Scientist: What stands out on this face of the target, an ASCH domain-containing protein, is a tryptophan with acidic residues and greasy strand positions around it. The starting binder is a nanobody. Here are the two chains, each numbered sequentially from its first residue.

Target: MKNLQLAVKSEYFDAIKSGEKTEEYRLVNDYWWERLVGRDFDRLIITKGYPKRDDESRRIECKYRGYEIKEITHPHFGSEPVEVFSIKVEL

Starting binder: DVQLVESGGGLVNPGGSLRLSCAASGRTSNLHAMGWFRQAPGKEREFVVAILSNGFTFDAVSLEGRFTISRDNAKNTVYLQINSLRPEDTAVYYCASNLIIRPLGNRLEIEVEYWGQGTLVTVSS

The predicted pose of the binder on its target:
Amino acid sequence: MKNLQLAVKSEYFDAIKSGEKTEEYRLVNDYWWERLVGRDFDRLIITKGYPKRDDESRRIECKYRGYEIKEITHPHFGSEPVEVFSIKVEL
Amino acid sequence: DVQLVESGGGLVNPGGSLRLSCAASGRTSNLHAMGWFRQAPGKEREFVVAILSNGFTFDAVSLEGRFTISRDNAKNTVYLQINSLRPEDTAVYYCASNLIIRPLGNRLEIEVEYWGQGTLVTVSS
Repeated sequence: MKNLQLAVKSEYFDAIKSGEKTEEYRLVNDYWWERLVGRDFDRLIITKGYPKRDDESRRIECKYRGYEIKEITHPHFGSEPVEVFSIKVEL
Repeated sequence: DVQLVESGGGLVNPGGSLRLSCAASGRTSNLHAMGWFRQAPGKEREFVVAILSNGFTFDAVSLEGRFTISRDNAKNTVYLQINSLRPEDTAVYYCASNLIIRPLGNRLEIEVEYWGQGTLVTVSS
């Protein structure tokens, strides 16, 4: 069983938990390229920061459904468009 | 809008090499992921290779690394280097721009915003 674990800021975690946010973004760079491209995962684990393992209130687990690569403009990455891995989040 | 114009197609011998060019014009500040597709007679258009704004590339695994993409941002041009040409590489080659690349299992689903008109590559037998 292979898990992809992503730590996110509190506001993004809460938006994922509420269903408002259905994608999680990471920049296309060497680190994420090596972690995502050509890799297969069974589950996606989203954490609110770095919680203790038994703190289920800060942990969401769902099926890993892959990603797409696209260009976005998002305040988290500044004012200019960037290419991202958009990781699907469906609870 | 963006216009894409391919060039460099022609007749080549098996085992040869060819370099295709795709010049972009228009609203070129909006260009991001670009790539090449091809369509052989009687077949569906298929993905060949893509290059992202930061230079990372995706290629179709079945093409065994014989196809190399590069881009020259100063000229708003992407290139396709085709090596070790085989008769089955005969196709119309299309430049494409502003890709959304979605891996699905062992294949890629790709959405394309802009297409070129195509350039014919013929590999003689």

Colleague: That is Trp33 of the target, and three binder side chains from CDR2 lie on it: Leu52, Phe56 and Phe58. CDR3 runs along target residues Tyr67 to Lys70. Every structure and every binding outcome we discuss comes from a prediction model, not from an experiment.

Scientist: Start with p.Ser53Arg/p.Ile101Arg, in CDR2 and CDR3. Is this mutant a worse binder than the starting design?

Colleague: Yes, much worse by prediction, so the start remains the running best. Ser53 makes a backbone hydrogen bond to target Glu83, and Ile101 pairs backbone to backbone with target Ile69. The model finds no reliable placement for the mutant. A long charged side chain beside Ile69 may be part of the problem, but the pair can't be separated.

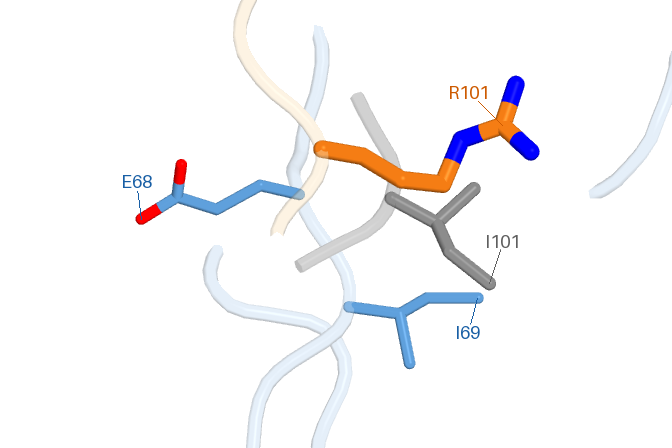
Binder mutation p.Ile101Arg laid onto the earlier pose, near target Glu68 and Ile69, with the old side chain gray, the new one orange and target residues blue. These views use one predicted model apiece and draw its polar contacts as dashes; some don't hold up in repeat predictions, and the text doesn't count them.

Scientist: Explain how p.Phe56Val/p.Arg102Ser changes binding.

Colleague: It erodes predicted binding severely, and the running best stands. Phe56 in CDR2 covers target Val28, Asn29, Asp30 and Trp33, while Arg102 in CDR3 forms a salt bridge with target Glu68. No trustworthy pose comes back. Presumably the loss of a broad aromatic ring, of a charge partner, or of both is to blame.

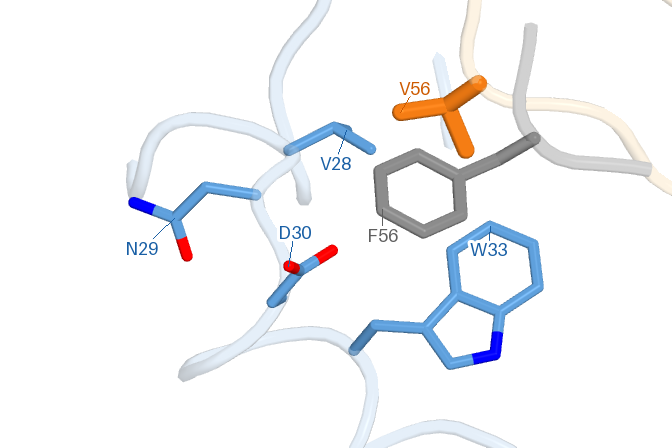
Binder mutation p.Phe56Val, with target Val28, Asn29, Asp30 and Trp33.

Scientist: Is the p.Ala33His/p.Phe58Ile mutant a stronger binder than the running best?

Colleague: No, it is predicted to be far weaker and is dropped. Ala33 in CDR1 gives a backbone hydrogen bond to target Glu83, and Phe58 in CDR2 lies against target Trp33, Val37 and Ile69. The mutant's pose is too uncertain to read. Histidine is much bigger than alanine and may crowd the site, though the isoleucine could matter too.

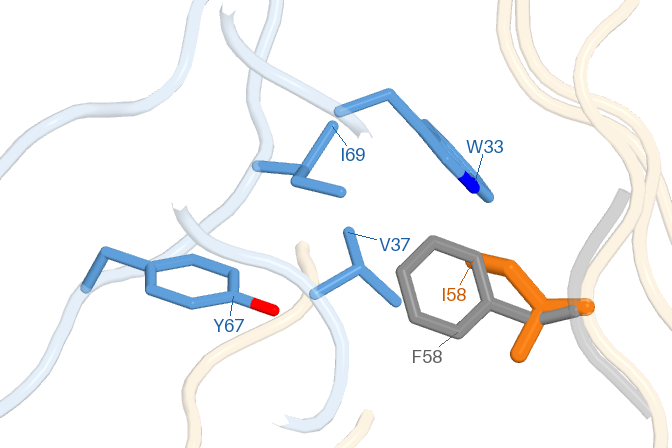
Binder mutation p.Phe58Ile laid onto the earlier pose, with target Trp33, Val37, Tyr67 and Ile69.

Scientist: Is it true that p.Leu52Asp/p.Pro103Phe would leave binding unaffected?

Colleague: No, predicted binding would drop sharply, so neither mutation is kept. Leu52 in CDR2 nestles against target Trp33, Ile69 and Glu83; Pro103 in CDR3 sits on target Tyr67. Again the complex isn't modelled with confidence. Aspartate would put a negative charge close to Glu83, also negative, which is a likely cost. What the phenylalanine does is hidden by the pairing.

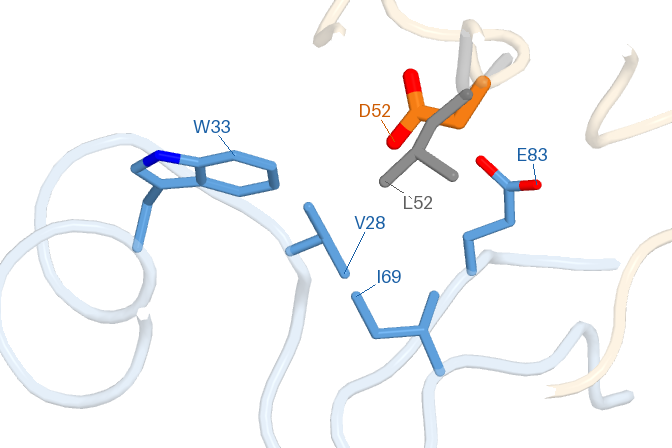
Binder mutation p.Leu52Asp laid onto the earlier pose, with target Val28, Trp33, Ile69 and Glu83.

Scientist: Rate p.Phe58Tyr/p.Ile100Lys: helps, hurts, or neutral?

Colleague: Hurts, and by a wide margin in the prediction; the start is still the running best. Phe58 contacts target Trp33, Val37 and Ile69, and Ile100 in CDR3 rests on target Glu68 and Lys70. No dependable pose shows what replaces those contacts. A lysine at 100 could pair with Glu68 but would also meet the like charge of Lys70, which may be a burden.

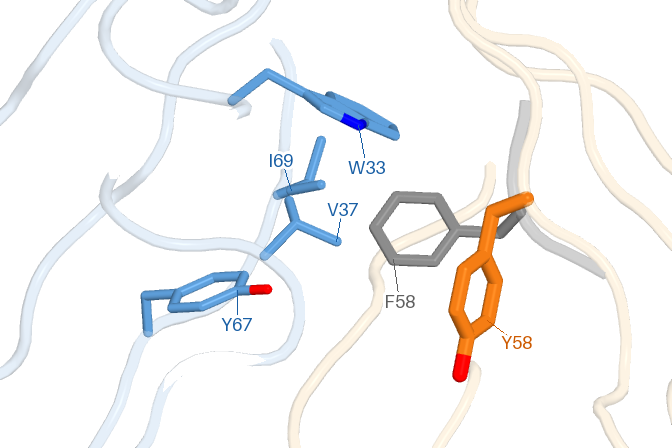
Binder mutation p.Phe58Tyr laid onto the earlier pose, with target Trp33, Val37, Tyr67 and Ile69.

Scientist: Both mutations in p.Leu52Asn/p.Asn54Trp fall in CDR2. Is this mutant a worse binder than the running best?

Colleague: Yes, far worse as predicted, and it is set aside. Leu52 fills the space by target Trp33, Ile69 and Glu83, and the Asn54 side chain hydrogen-bonds to the backbone of target Val28. The model can't place the mutant convincingly. Asparagine is polar where leucine met greasy surface, a plausible reason, but the large tryptophan may contribute.

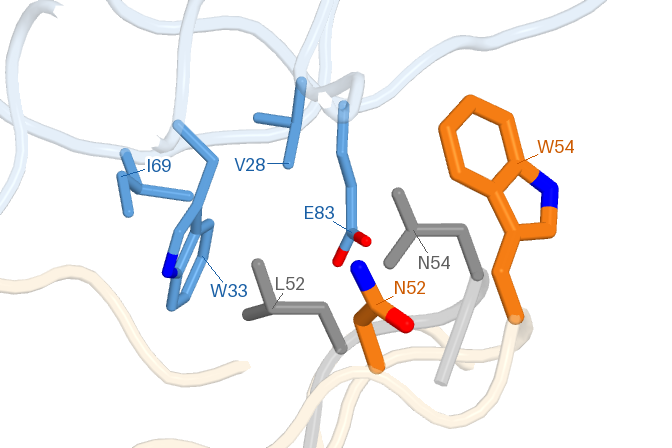
Binder mutations p.Leu52Asn and p.Asn54Trp laid onto the earlier pose, with target Val28, Trp33, Ile69 and Glu83.

Scientist: Explain how p.His32Tyr/p.Pro103Val changes binding.

Colleague: It boosts predicted binding by a large step, and both mutations carry forward in the new running best. Tyr32 in CDR1 stays against target Glu71, as His32 did. Val103 still touches target Tyr67 and adds a backbone-to-backbone hydrogen bond with it; proline's backbone is poorer at such bonding, which may explain the gain. Leu104 now reaches target Tyr64 and Arg65, while Leu52 lets go of Trp33. The two mutations' shares remain unknown.

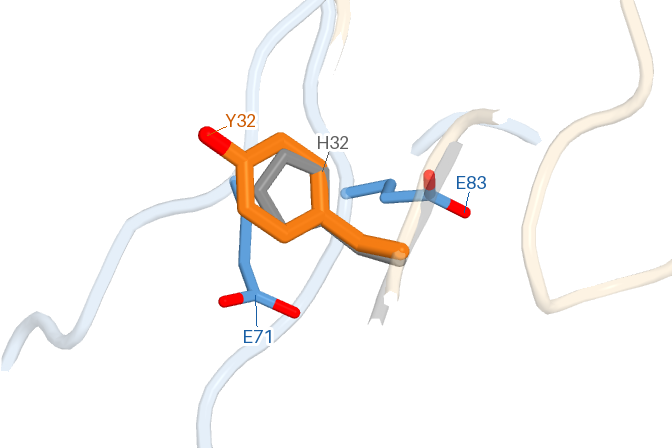
Binder mutation p.His32Tyr, with target Glu71 and Glu83.

Scientist: Is the p.Ile101Thr/p.Leu104Met mutant, changed twice in CDR3, a stronger binder than the running best?

Colleague: No, much weaker by prediction, so Ile101 and Leu104 stay. Thr101 keeps the backbone pairing with target Ile69. Met104 loses Tyr64 and only grazes Arg65. The whole pose shifts: Ala33 gives up its bond to Glu83, Leu52 leaves Val28 and Phe58 leaves Trp33. That broad loss fits the drop, but doesn't say which mutation causes it.

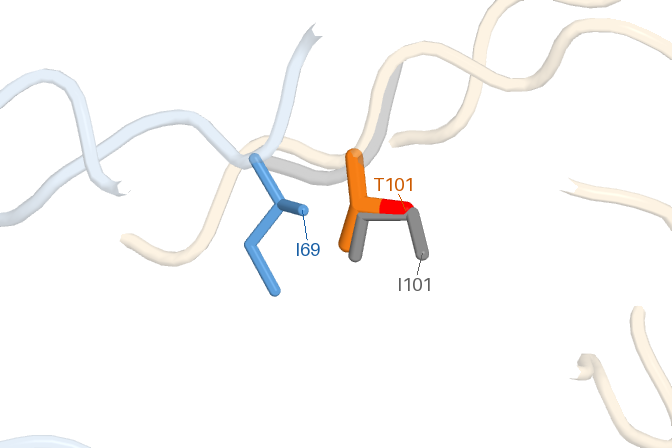
Binder mutation p.Ile101Thr, with target Ile69.

Scientist: Is it true that p.Phe58Leu/p.Leu104Asp would leave binding unaffected?

Colleague: Yes, essentially unaffected in the prediction, and the running best is unchanged. Leu58 keeps just a light touch on target Val37, without Phe58's contacts to Trp33 and Ile69. Asp104 loses Tyr64 but stays on Arg65, whose opposite charge may compensate, although no salt bridge is modelled.

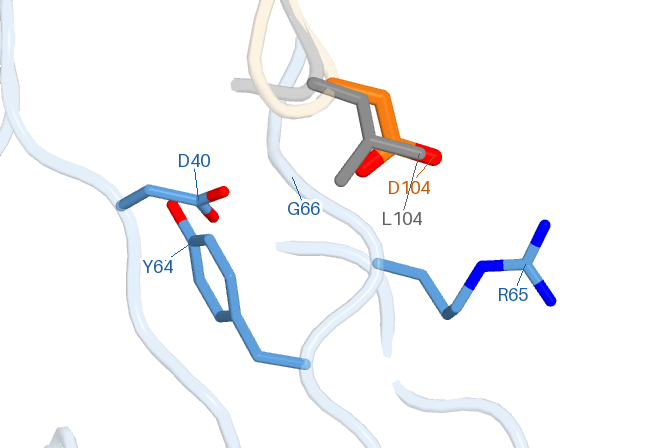
Binder mutation p.Leu104Asp, with target Asp40, Tyr64, Arg65 and Gly66.

Scientist: Rate p.Ile101His/p.Val103Asp, again in CDR3: helps, hurts, or neutral?

Colleague: Hurts, with a large predicted loss, so it goes no further. Yet His101 keeps its backbone bond to target Ile69, hydrogen-bonds to Tyr67 and spreads over Trp33 and Val37. Asp103 keeps the backbone bond to Tyr67 and adds a hydrogen bond to Tyr64. Against that, Tyr32 leaves Glu71, Ala33 loses its bond to Glu83, and Leu52 leaves Ile69. The contacts alone don't explain so large a fall.

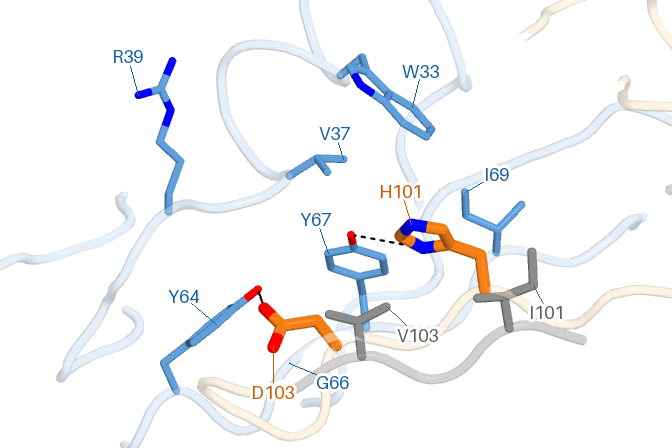
Binder mutations p.Ile101His and p.Val103Asp, with target Trp33, Val37, Arg39, Tyr64, Gly66, Tyr67 and Ile69.

Scientist: Is the p.Tyr32Arg/p.Leu52Ile mutant a worse binder than the running best?

Colleague: Yes, plainly worse in the prediction, and Tyr32 and Leu52 are retained. Arg32 gains a salt bridge with target Glu71, and Ile52 still meets Val28, Ile69 and Glu83. Ser53 also picks up a hydrogen bond to Glu71. The losses are Ala33's bond to Glu83 and Ile100's contact with Lys70. These changes don't clearly account for the result; a new salt bridge simply isn't enough here.

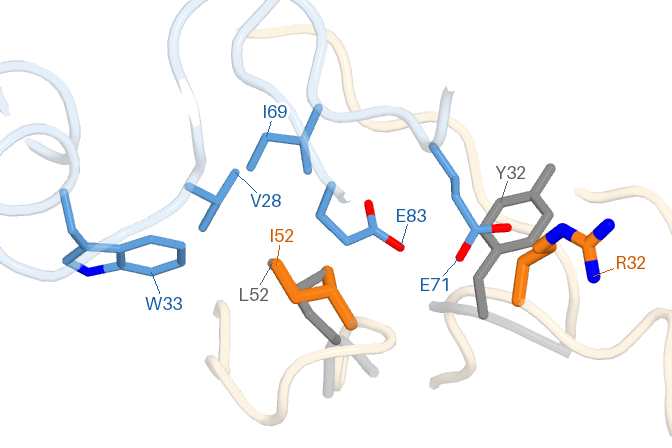
Binder mutations p.Leu52Ile and p.Tyr32Arg, with target Val28, Trp33, Ile69, Glu71 and Glu83.

Scientist: Explain how p.Val103Tyr/p.Gly105Tyr changes binding.

Colleague: It leaves predicted binding about as it is, and the running best stays. Tyr103 preserves Val103's contacts with target Tyr67. Tyr105, where glycine only brushed Asp40, bonds to Arg65 backbone to backbone, hydrogen-bonds to Glu90 and covers Lys88. But Leu104 moves off Tyr64 and Arg65 onto Tyr67 and Lys88, so gains and losses may cancel.

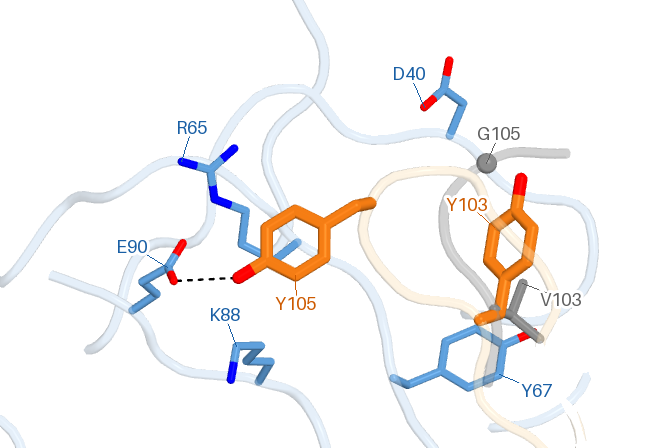
Binder mutations p.Val103Tyr and p.Gly105Tyr, with target Asp40, Arg65, Tyr67, Lys88 and Glu90.

Scientist: Is the p.Ser53Lys/p.Asn54Ile mutant, altered in CDR2, a stronger binder than the running best?

Colleague: Yes, stronger by a clear predicted margin, and it becomes the running best with both mutations kept. Lys53 retains the backbone hydrogen bond to target Glu83 and forms a salt bridge with Glu71. Ile54 trades Asn54's bond to the Val28 backbone for greasy contact with Val28, plus a backbone bond to Glu83. Ala33's bond to Glu83 disappears. Opposite charges and matched greasy surfaces plausibly help, in unknown proportion.

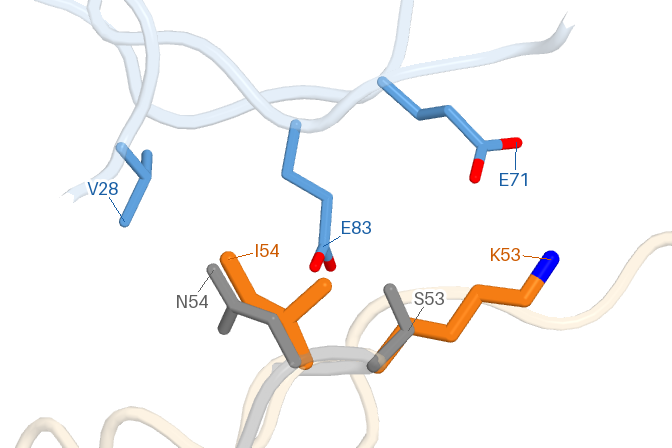
Binder mutations p.Asn54Ile and p.Ser53Lys, with target Val28, Glu71 and Glu83.

Scientist: Is it true that p.Phe58Leu/p.Leu104Tyr would leave binding unaffected?

Colleague: Yes, the predicted change is negligible, so the running best holds. Leu58 swaps Phe58's contacts with target Trp33 and Val37 for a faint one with Val37. Tyr104 keeps Arg65 but gives up Tyr64 and Gly66. Fewer contacts without a penalty suggests this pair of positions has some slack.

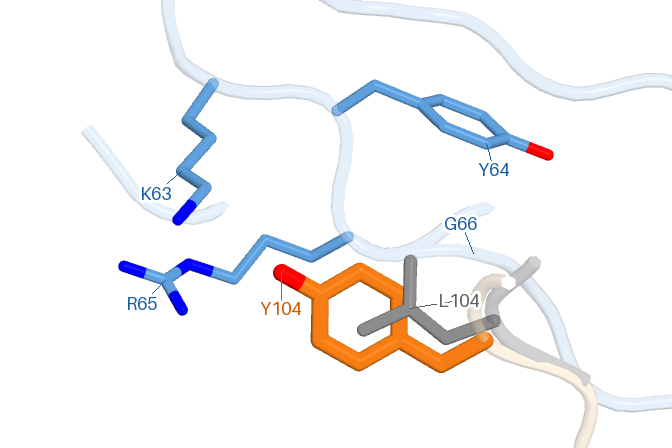
Binder mutation p.Leu104Tyr, with target Lys63, Tyr64, Arg65 and Gly66.

Scientist: Rate p.Ile100Arg/p.Leu104Thr in CDR3: helps, hurts, or neutral?

Colleague: Hurts, heavily in the prediction, and neither mutation is adopted. Arg100 forms a salt bridge with target Glu68 but loses Ile100's contact with Lys70, whose like charge may work against it. Thr104 has only slight contact with Arg65 and Gly66 and none with Tyr64. Leu52 regains Trp33, which doesn't rescue the mutant. Either mutation could carry the damage.

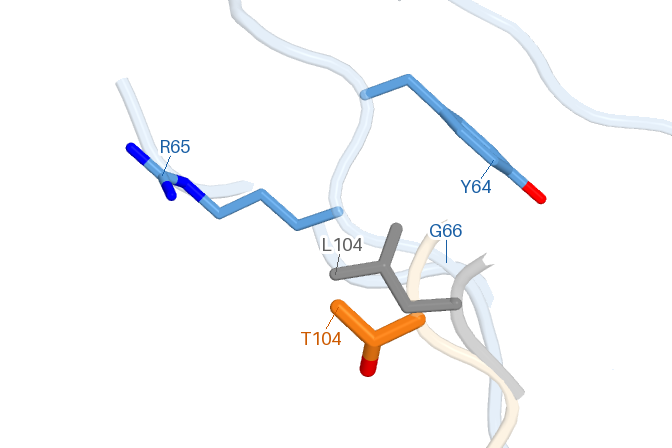
Binder mutation p.Leu104Thr, with target Tyr64, Arg65 and Gly66.

Scientist: Is the p.Tyr32Phe/p.Leu52Ile mutant a worse binder than the running best?

Colleague: Yes, clearly worse as modelled, so Tyr32 and Leu52 remain. Phe32 still sits on target Glu71, Ile52 loses Ile69 while keeping Val28 and Glu83, and Ile100 loses Lys70. Isoleucine is as greasy as leucine but shaped differently, which may cost some fit. The loss of tyrosine's hydroxyl can't be excluded.

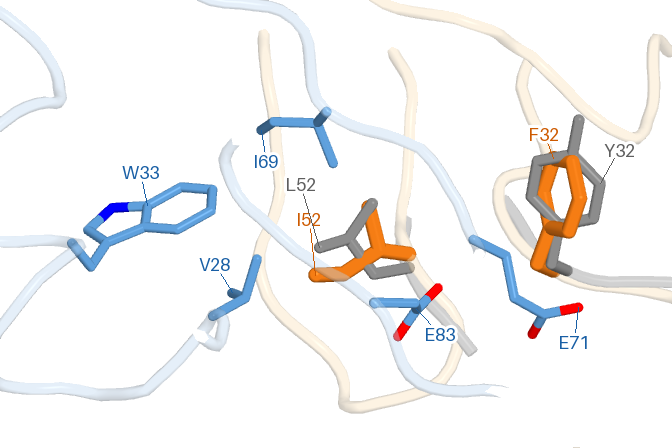
Binder mutations p.Leu52Ile and p.Tyr32Phe, with target Val28, Trp33, Ile69, Glu71 and Glu83.

Scientist: So which design ends up best?

Colleague: The one carrying p.His32Tyr/p.Ser53Lys/p.Asn54Ile/p.Pro103Val, predicted to bind far better than the start, with a confidently modelled interface.

Final design: DVQLVESGGGLVNPGGSLRLSCAASGRTSNLYAMGWFRQAPGKEREFVVAILKIGFTFDAVSLEGRFTISRDNAKNTVYLQINSLRPEDTAVYYCASNLIIRVLGNRLEIEVEYWGQGTLVTVSS

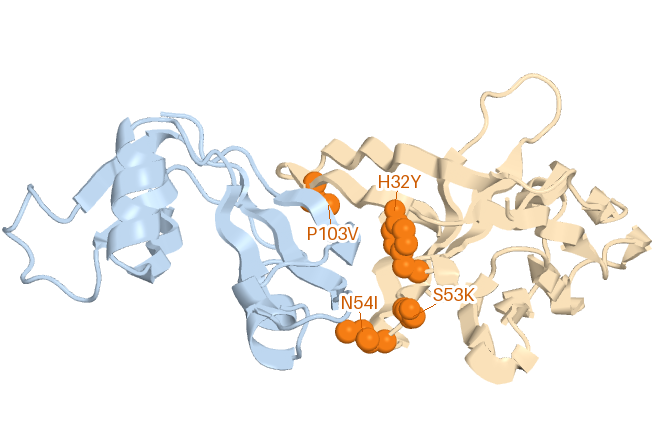
The whole final complex, with the target pale blue, the binder pale orange and the side chains that differ from the start shown as orange spheres.

Scientist: What does this target want from a binder?

Colleague: The predictions favor a greasy CDR2 flanked by well-placed charge. Leucine at 52 suits Val28 and Ile69: aspartate and asparagine there came with large losses, isoleucine with smaller ones, always alongside another mutation. Keep phenylalanine at 56 over Trp33. Lysine at 53 and isoleucine at 54 are favored together, facing Glu71 and Val28. Position 58 accepts leucine in two neutral pairs.

In CDR1, tyrosine at 32 looks best against Glu71, though both replacements were tested with p.Leu52Ile. In CDR3, keep isoleucine at 100, since lysine and arginine both appeared in much weaker mutants, and keep arginine at 102 for Glu68. Isoleucine at 101 is the safe choice: its backbone bond survived in two mutants that still fell sharply. At 103, valine keeps the backbone bond to Tyr67 and tyrosine seems tolerable; avoid going back to proline. Position 104 is more forgiving, with aspartate and tyrosine in neutral pairs, but methionine and threonine in poor ones. Above all, don't count contacts or salt bridges as proof of better binding; several mutants gained them and were still predicted to be worse.